# Side-chain replacements in a nanobody designed against a DUF2258 protein

The target is a DUF2258 domain-containing protein from unclassified Candidatus Hadarchaeia, and the sequence used may represent a single domain.

Target sequence: MDITEFIGRSVNAPKFLGTLERQGWFVSYTILLAEKHVEDPEGKRIVVAVVLLGDYLWNIQTIRFEEVVYGAERTRRKKLENPPPEIAEKILEEIKHAFERAKELPDHIKKRLEEFKAQTATEAGSF

Starting nanobody (VHH) sequence: DVQLQASGGGSVQAGGSLRLSCVASQNIDDFRAMGWYRQVPGSQRERVALILLDRIIYAGSVEGRFTISRDNAKNSIYLQMNNLKPEDSAVYYCRAFLGGEYWGQGTQVTVSS

The two are predicted to dock like this:
């Protein structure tokens, strides 16, 4: 499963985030962010999976992996372009499960999507 | 526990500028979000500007006039507010997200006509 299949798609945010939370993700319902810390099989690093939803369309805007990097003065998280395949597969299965449970949109999100599509079509047609 | 100290509020005439500062009690490198909210008495707090991951989000009413920035070395964020209008008058709050949500003390901004 490819991350690009989810990016841009709207979900029922409370259901989506709630499903991830039950799978062990830390979730913020205020900024619509979920994250999960996963050690690689050898325990040598911590991989963090991050999912972010937009607050207007409830669309999946970000799915990324990070690595915790310990420095002398500061601990940092930086993007991890190639996460261990085992971790990536497990994380994407959890995201897919949450997506499937939350793909039926509430009416107010459907309305916002219709308005957004109408505005975008009008702007493209004008120029 | 993260503690946030906001400062830089004050009174200015319309068209003026102010710069708000918010200093965190700890290293902010790992914070998922930091930003500014404002509240007029009798209303709920509204988001003004937020650094969320590597993105910046502004309220439509302030876009182009306000600029949020982050200085990790000083554990601080700033809000540069230009071309201030009377409707920008409010108590401004710094907010941060790291495993939980934290609020600073408010700083009053008053813009007179």
């Amino acid at each position: 499963m490819d991350i690009t299949e989810f990016i841009g798609r709207s979900v029922n945010a409370p259901k989506f985030l709630g499903t991830l939370e039950r799978q062990g993700w830390f979730v913020s319902y205020t900024i619509l962010l979920a994250e999960k810390h996963v050690e690689d099989p050898e325990g040598k690093r911590i991989v963090v999976a991050v999912v972010l939803l937009g607050d207007y369309l409830w669309n999946i805007q970000t799915i990324r992996f990070e690595e915790v990097v310990y420095g002398a003065e500061r601990t940092r998280r930086k993007k991890l372009e190639n996460p261990p395949p085992e971790i990536a597969e497990k994380i994407l299965e959890e995201i897919k499960h949450a997506f499937e449970r939350a793909k039926e949109l509430p009416d107010h999100i459907k309305k916002r999507l219709e308005e957004f599509k109408a505005q975008t079509a009008t702007e493209a047609g004008s120029f | 526990d993260v503690q946030l100290q906001a400062s830089g509020g004050g009174s200015v005439q319309a068209g003026g500028s102010l710069r708000l500062s918010c200093v965190a009690s700890q290293n902010i490198d790992d914070f998922r979000a930091m930003g500014w909210y404002r509240q007029v008495p009798g209303s709920q707090r509204e988001r003004v500007a937020l650094i969320l991951l590597d993105r910046i989000i502004y309220a439509g009413s302030v876009e182009g006039r306000f600029t949020i920035s982050r200085d990790n070395a000083k554990n601080s964020i700033y809000l540069q507010m230009n071309n201030l209008k009377p409707e920008d008058s409010a108590v401004y709050y710094c907010r941060a997200f790291l495993g939980g949500e934290y609020w600073g003390q408010g700083t009053q901004v008053t813009v007179s006509s």

Both chains are numbered sequentially, without antibody-specific numbering. All structures and binding effects described here are computed, not measured.

The site is a surface of strands and adjoining loops. It includes hydrophobic target residues (F26, I31, L33, V50, L52), polar ones (S28, T30, Q61, T62), acids (E35, D55, E66) and arginines (R64, R74, R76, R77). In the starting nanobody, CDR1 faces target R74 and R77, CDR2 spans target I31, L52 and Q61 to R64, and CDR3 reaches target T30 and I31. Each mutant is made from the incumbent, the best design so far, and compared with it. Replacements are always in the binder.

## L98A

L98, in CDR3, makes no persistent contact with the target. Per the model, L98A probably enhances recognition, and the mutant becomes the incumbent. Alanine makes no lasting contact either, so the interface does not explain the gain; the smaller side chain may act through the loop's conformation.

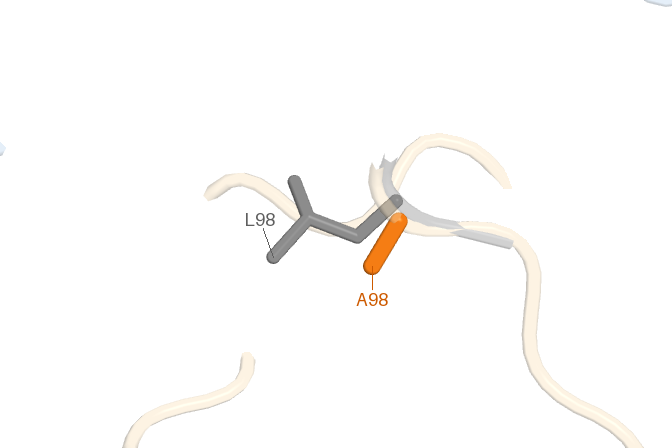
Close-up of L98A, with the old side chain gray and the new one orange; target residues, blue in these views, are too distant to appear here. Throughout, dashed lines are the polar contacts of just the one model drawn; some don't hold up in repeat predictions, and the text doesn't count them.

## D30V and G99K

D30, in CDR1, rests against target R77, while G99, in CDR3, grazes target F26. Predicted affinity for the double mutant goes down, and the incumbent stays. Valine extends along target T75, R76 and R77, but lysine finds no stable partner. Exchanging an acid for a base elsewhere in a binder facing so many arginines may be unfavorable here, though the two effects cannot be separated.

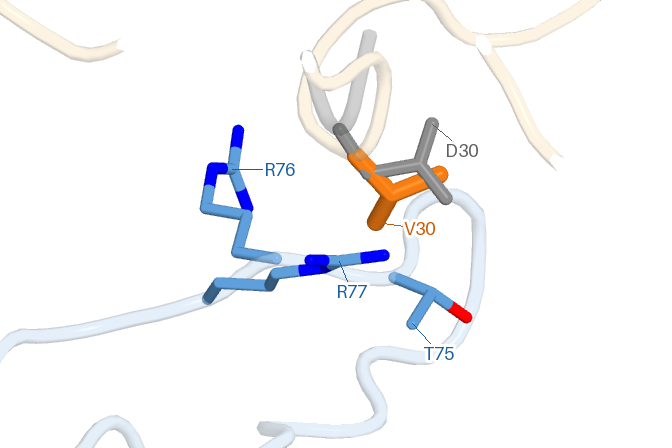
D30V beside target T75, R76 and R77.

## R55Y and F97D

R55, in CDR2, lies against target Q61 and hydrogen-bonds to its backbone and to target T62. F97, in CDR3, covers target T30 and I31. Within the binder, these changes greatly decrease predicted affinity, and neither is kept. The mutant cannot be placed reliably on the target. Tyrosine may fail to reproduce arginine's hydrogen bonds, and aspartate would put charge against a hydrophobic side chain.

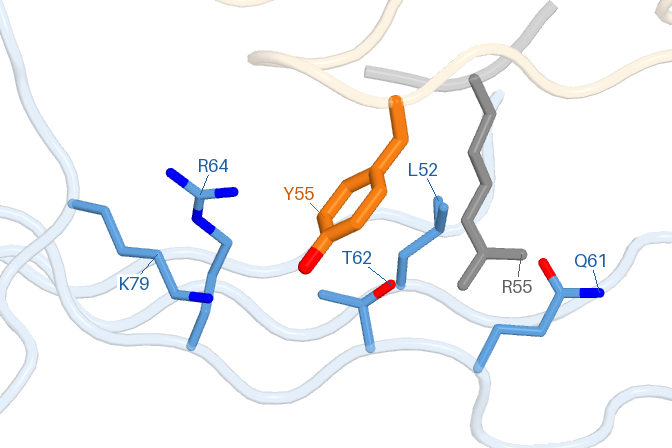
R55Y with target L52, Q61, T62, R64 and K79.

## I28E

The binder is changed by I28E at a CDR1 position that only brushes target R74. What follows for predicted binding is impairment, and isoleucine stays. Glutamate forms no lasting contact, despite the nearby arginine. Isoleucine may serve mainly to support the loop's shape.

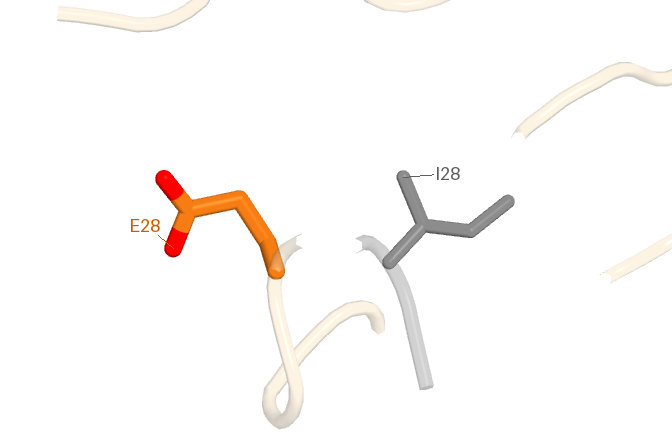
I28E, with no target residue near enough to be drawn.

## D29M and A33H

In CDR1, D29 forms salt bridges with target R74 and R76, and A33 lightly contacts target I31. The mutant is predicted to bind far less avidly than the incumbent and is discarded. No dependable binding arrangement emerges. Methionine cannot pair with the arginines' charges, and histidine may be too large for the space at position 33.

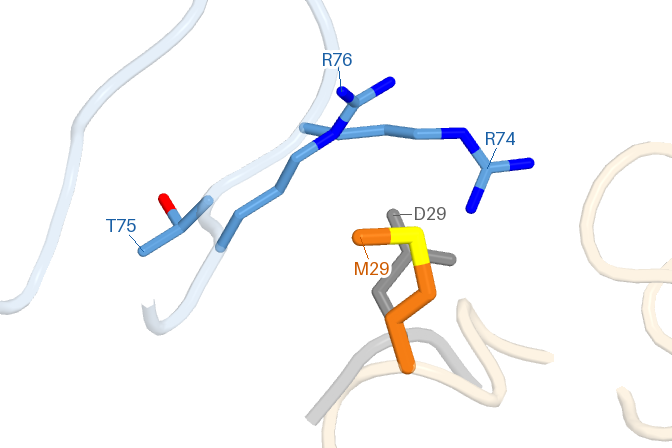
D29M, overlaid on the earlier design's pose, with target R74, T75 and R76.

## D30Y and E101R

D30 adjoins target R77, and E101, in CDR3, has marginal contact with target T30. For the binder carrying both replacements, predicted association is strongly disfavored, so the incumbent stands. Tyrosine lies against target T75 and R77, and arginine against target T30. Binder N27 also gains a hydrogen bond to the backbone of target T75. These contacts do not explain the loss, which may reflect a more positive binder meeting an arginine-rich site.

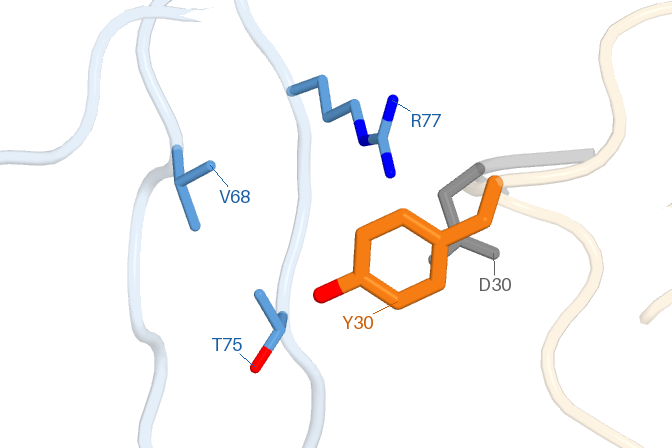
D30Y with target V68, T75 and R77.

## D29G and F97L

D29 pairs with target R74 and R76, and the ring of F97 sits on target T30 and I31. Per the model, these replacements probably impair recognition severely, and both are dropped. The bound position becomes uncertain. Glycine removes the salt bridges and may loosen CDR1, while leucine offers less surface than an aromatic ring. Either could be responsible.

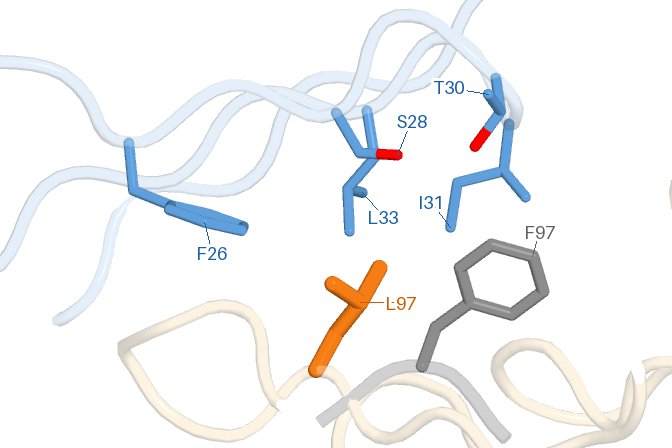
F97L with target F26, S28, T30, I31 and L33.

## I28L and E101T

I28 skims target R74, and E101 skims target T30. Predicted affinity for this mutant goes down, leaving the incumbent in place. Neither new residue holds a contact. Leucine keeps the hydrophobicity of position 28, so isoleucine's particular shape may matter, but the loss of the acid at 101 is an equally possible cause.

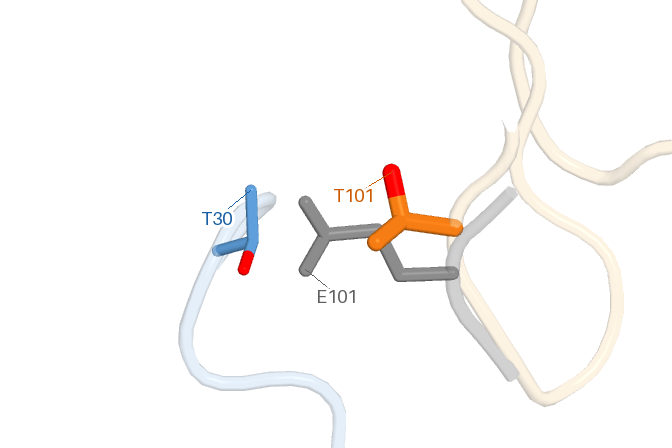
E101T near target T30.

## L53I and E101D

L53, in CDR2, nestles against target L33 and L52, while E101 lies just within reach of target T30. Within the binder, these changes sharply decrease predicted affinity and are rejected. The model finds no convincing complex. Both replacements preserve chemical character, which suggests a problem of geometry: isoleucine branches closer to the backbone, and aspartate has a shorter reach.

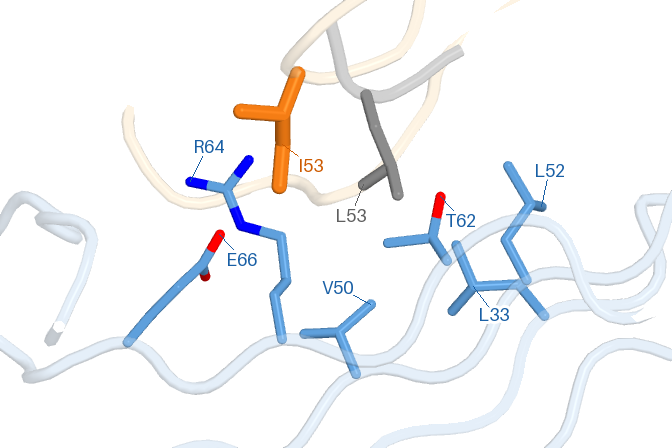
L53I with target L33, V50, L52, T62, R64 and E66.

## N27E and R55L

The binder is changed by N27E, where asparagine leans on target R74, and R55L, where arginine hydrogen-bonds to target Q61 and T62. What follows is a large predicted impairment, and the incumbent remains. Glutamate gains a salt bridge with target R74, but leucine only grazes target L52, Q61 and T62. Binder L52 and L53 also lose hold of target I31 and L33, respectively. A loosened CDR2 plausibly outweighs the new charge pair.

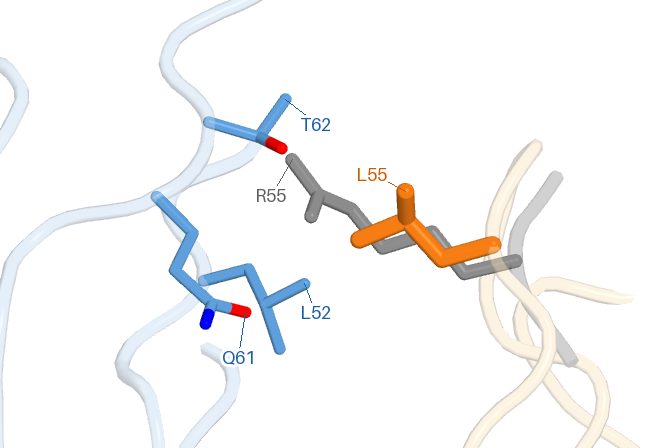
R55L with target L52, Q61 and T62.

## R32K and R55D

R32, in CDR1, contacts target L33 and forms salt bridges with target E35 and E66, yet sits near the like charges of target R64 and R77. R55 bonds to target Q61 and T62. The mutant is expected to bind much less avidly than the incumbent and is set aside. Its placement is unresolved. Lysine preserves the charge at 32, whereas aspartate reverses it at 55 and cannot donate arginine's hydrogen bonds, making R55D the likelier, though unisolated, cause.

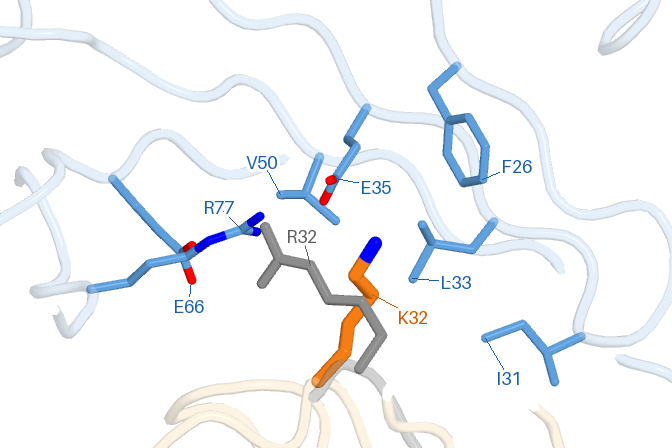
R32K with target F26, I31, L33, E35, V50, E66 and R77.

## L52E and L53F

Binder L52 meets target I31 and L52, and binder L53 meets target L33 and L52. For the mutant, predicted association is heavily disfavored, and both leucines are retained. No well-defined complex forms in the model. Glutamate would bury a charge in a hydrophobic patch, and phenylalanine may crowd it.

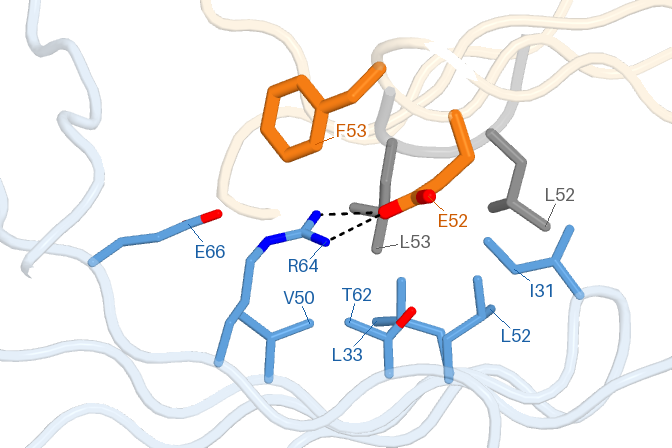
L52E and L53F with target I31, L33, V50, L52, T62, R64 and E66.

## R32S and G99K

R32 bridges to target E35 and E66 while lying close to target R64 and R77, and G99 faintly contacts target F26. Per the model, the pair probably enhances recognition, and this mutant becomes the incumbent.

Serine keeps contact with target L33 and hydrogen-bonds to target E35 and R77. Lysine now lies along target F26 and H37, its backbone bonding to target E35. Binder D30 gains a backbone hydrogen bond to target R77, and binder R95 engages target T30 and I31, although binder L53 leaves target L33 and binder F97 leaves target I31. Removing the bulky arginine may relieve repulsion and let CDR3 approach. That would explain why K99 found no partner with R32 present, but neither replacement is tested alone.

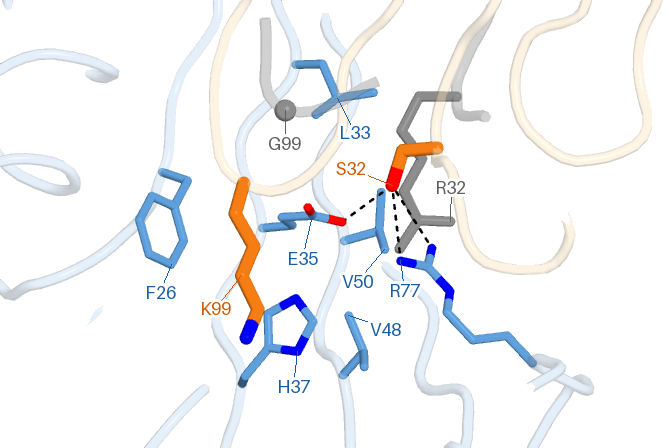
R32S and G99K with target F26, L33, E35, H37, V48, V50 and R77.

## L52I

Binder L52 rests against target I31 and L52. Predicted affinity for the L52I mutant stays about the same, so the incumbent is kept. Isoleucine reaches the same partners, suggesting that this position needs hydrophobic bulk but tolerates different branching.

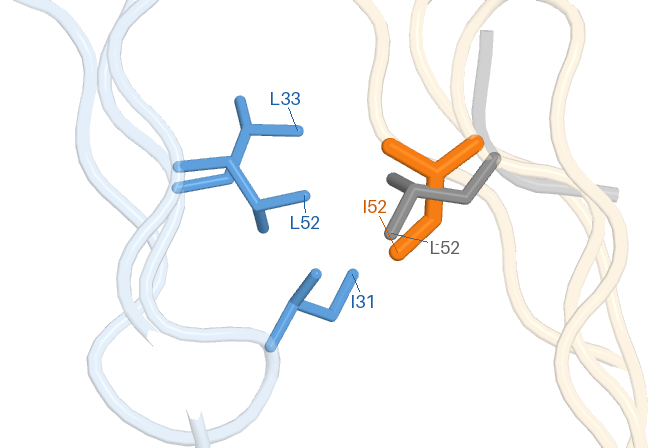
L52I with target I31, L33 and L52.

## L53F and G100T

L53 now lies against target V50 and R64, and G100, in CDR3, brushes target F26. Within the binder, these changes greatly decrease predicted affinity, and neither is carried forward. Phenylalanine additionally reaches target E66 and R77, but threonine makes no stable contact and binder L52 loses target I31. The ring may displace CDR2, or CDR3 may need glycine's flexibility.

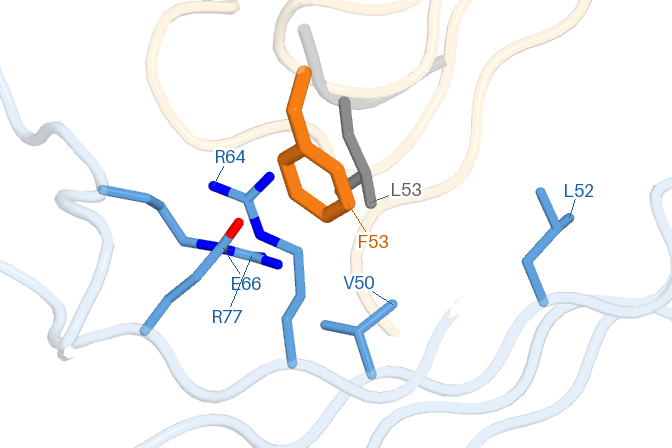
L53F with target V50, L52, R64, E66 and R77.

## D30V and R95Y

The binder is changed by D30V and R95Y. D30 adjoins target R77 and bonds to it through the backbone, while R95, in CDR3, hydrogen-bonds to target T30 and contacts target I31. What follows for predicted binding is enhancement, giving a new incumbent.

Valine keeps the backbone bond and spreads along target T75 to R77. Tyrosine covers target T30 and I31 and hydrogen-bonds to target S28. Binder Y37 and E101 engage target T30 and binder F97 regains target I31, while binder S32 loses target L33 and binder L52 loses target I31. A neutral ring with a hydroxyl plausibly suits this partly polar patch better than arginine. D30V also appeared in a poorer mutant, so its own contribution remains uncertain.

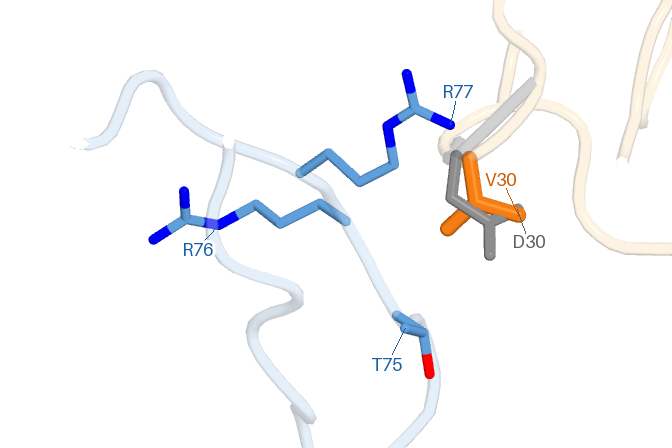
D30V along target T75, R76 and R77.

## S32N and A33L

S32 hydrogen-bonds to target E35 and R77, and A33 just reaches target I31. The mutant is predicted to bind far less avidly than the incumbent and is not adopted. Asparagine keeps the bond to target E35 but loses that to R77. Leucine contacts target I31 and L33, while binder V30 no longer lies against target R76 and R77. The added bulk may lever CDR1 away from that strand.

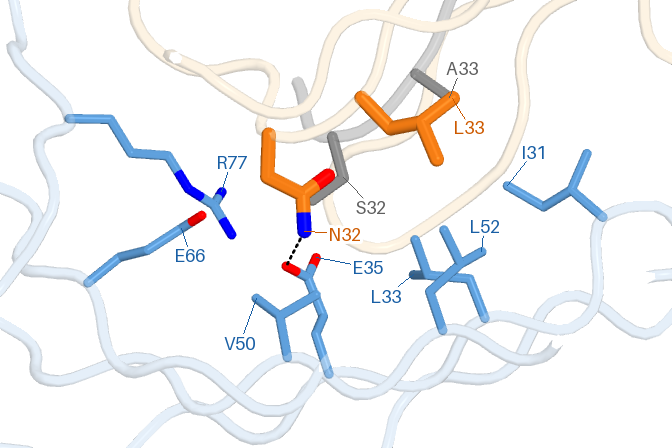
S32N and A33L with target I31, L33, E35, V50, L52, E66 and R77.

## A33I and L50I

A33 grazes target I31, on which L50, in CDR2, rests. For the binder carrying both isoleucines, predicted association is strongly disfavored, and the incumbent holds. Binder I33 contacts target L33, but binder I50 only skims target L52. Binder V30 again pulls away from target R76 and R77, and binder N27 loses a hydrogen bond to target R74. Crowding at 33 would fit all three enlargements there, although each had a companion replacement.

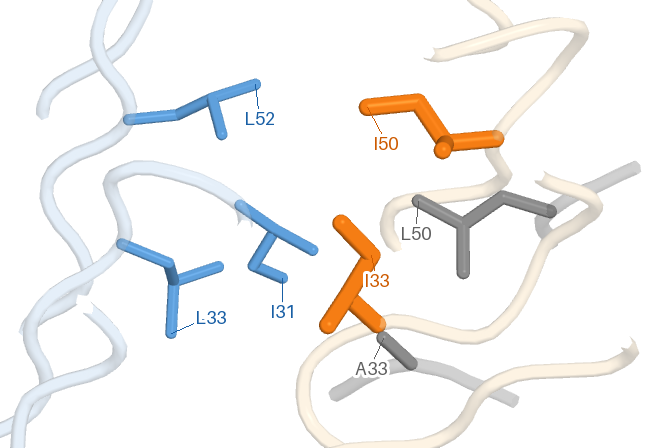
A33I and L50I with target I31, L33 and L52.

## The final design

The best design overall carries D30V, R32S, R95Y, L98A and G99K. It is predicted to bind far better than the starting nanobody, with a confidently modelled interface.

Final sequence: DVQLQASGGGSVQAGGSLRLSCVASQNIDVFSAMGWYRQVPGSQRERVALILLDRIIYAGSVEGRFTISRDNAKNSIYLQMNNLKPEDSAVYYCYAFAKGEYWGQGTQVTVSS

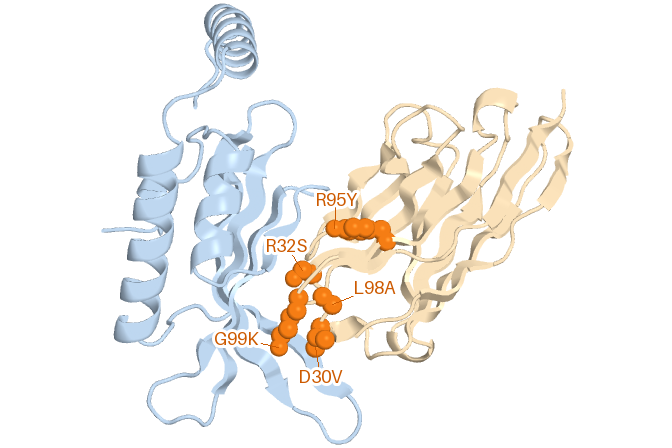
The final complex, with the target pale blue, the binder pale orange and side chains that differ from the start as orange spheres.

## What the target wants from a binder

In CDR1, the predictions favor polar N27 and acidic D29 facing target R74, V30 along target T75 to R77, and a small hydrogen-bonding residue at 32 between target E35 and R77. Isoleucine is preferred at 28 and alanine at 33.

In CDR2, they favor aliphatic side chains: L50 against target I31, leucine or isoleucine at 52 against target L52, and L53 against target V50. Binder D54 and framework R47 form salt bridges with target R64 and D55, respectively, though neither is varied. Every mutant lacking binder R55 fares much worse, even though it is not among the final design's main contacts.

In CDR3, they favor aromatic Y95 and F97 over the target surface around S28 and I31, alanine at 98, and K99 against target F26 and H37 when accompanied by S32. Binder E101 hydrogen-bonds to target S28 and T30, with framework Y37 and W103 also enclosing that threonine.

The predictions argue against enlarging binder position 33, replacing D29, L53, R55, F97 or E101, and putting charge into the hydrophobic patch. Most of this evidence comes from paired replacements, so it applies more firmly to combinations than to single residues.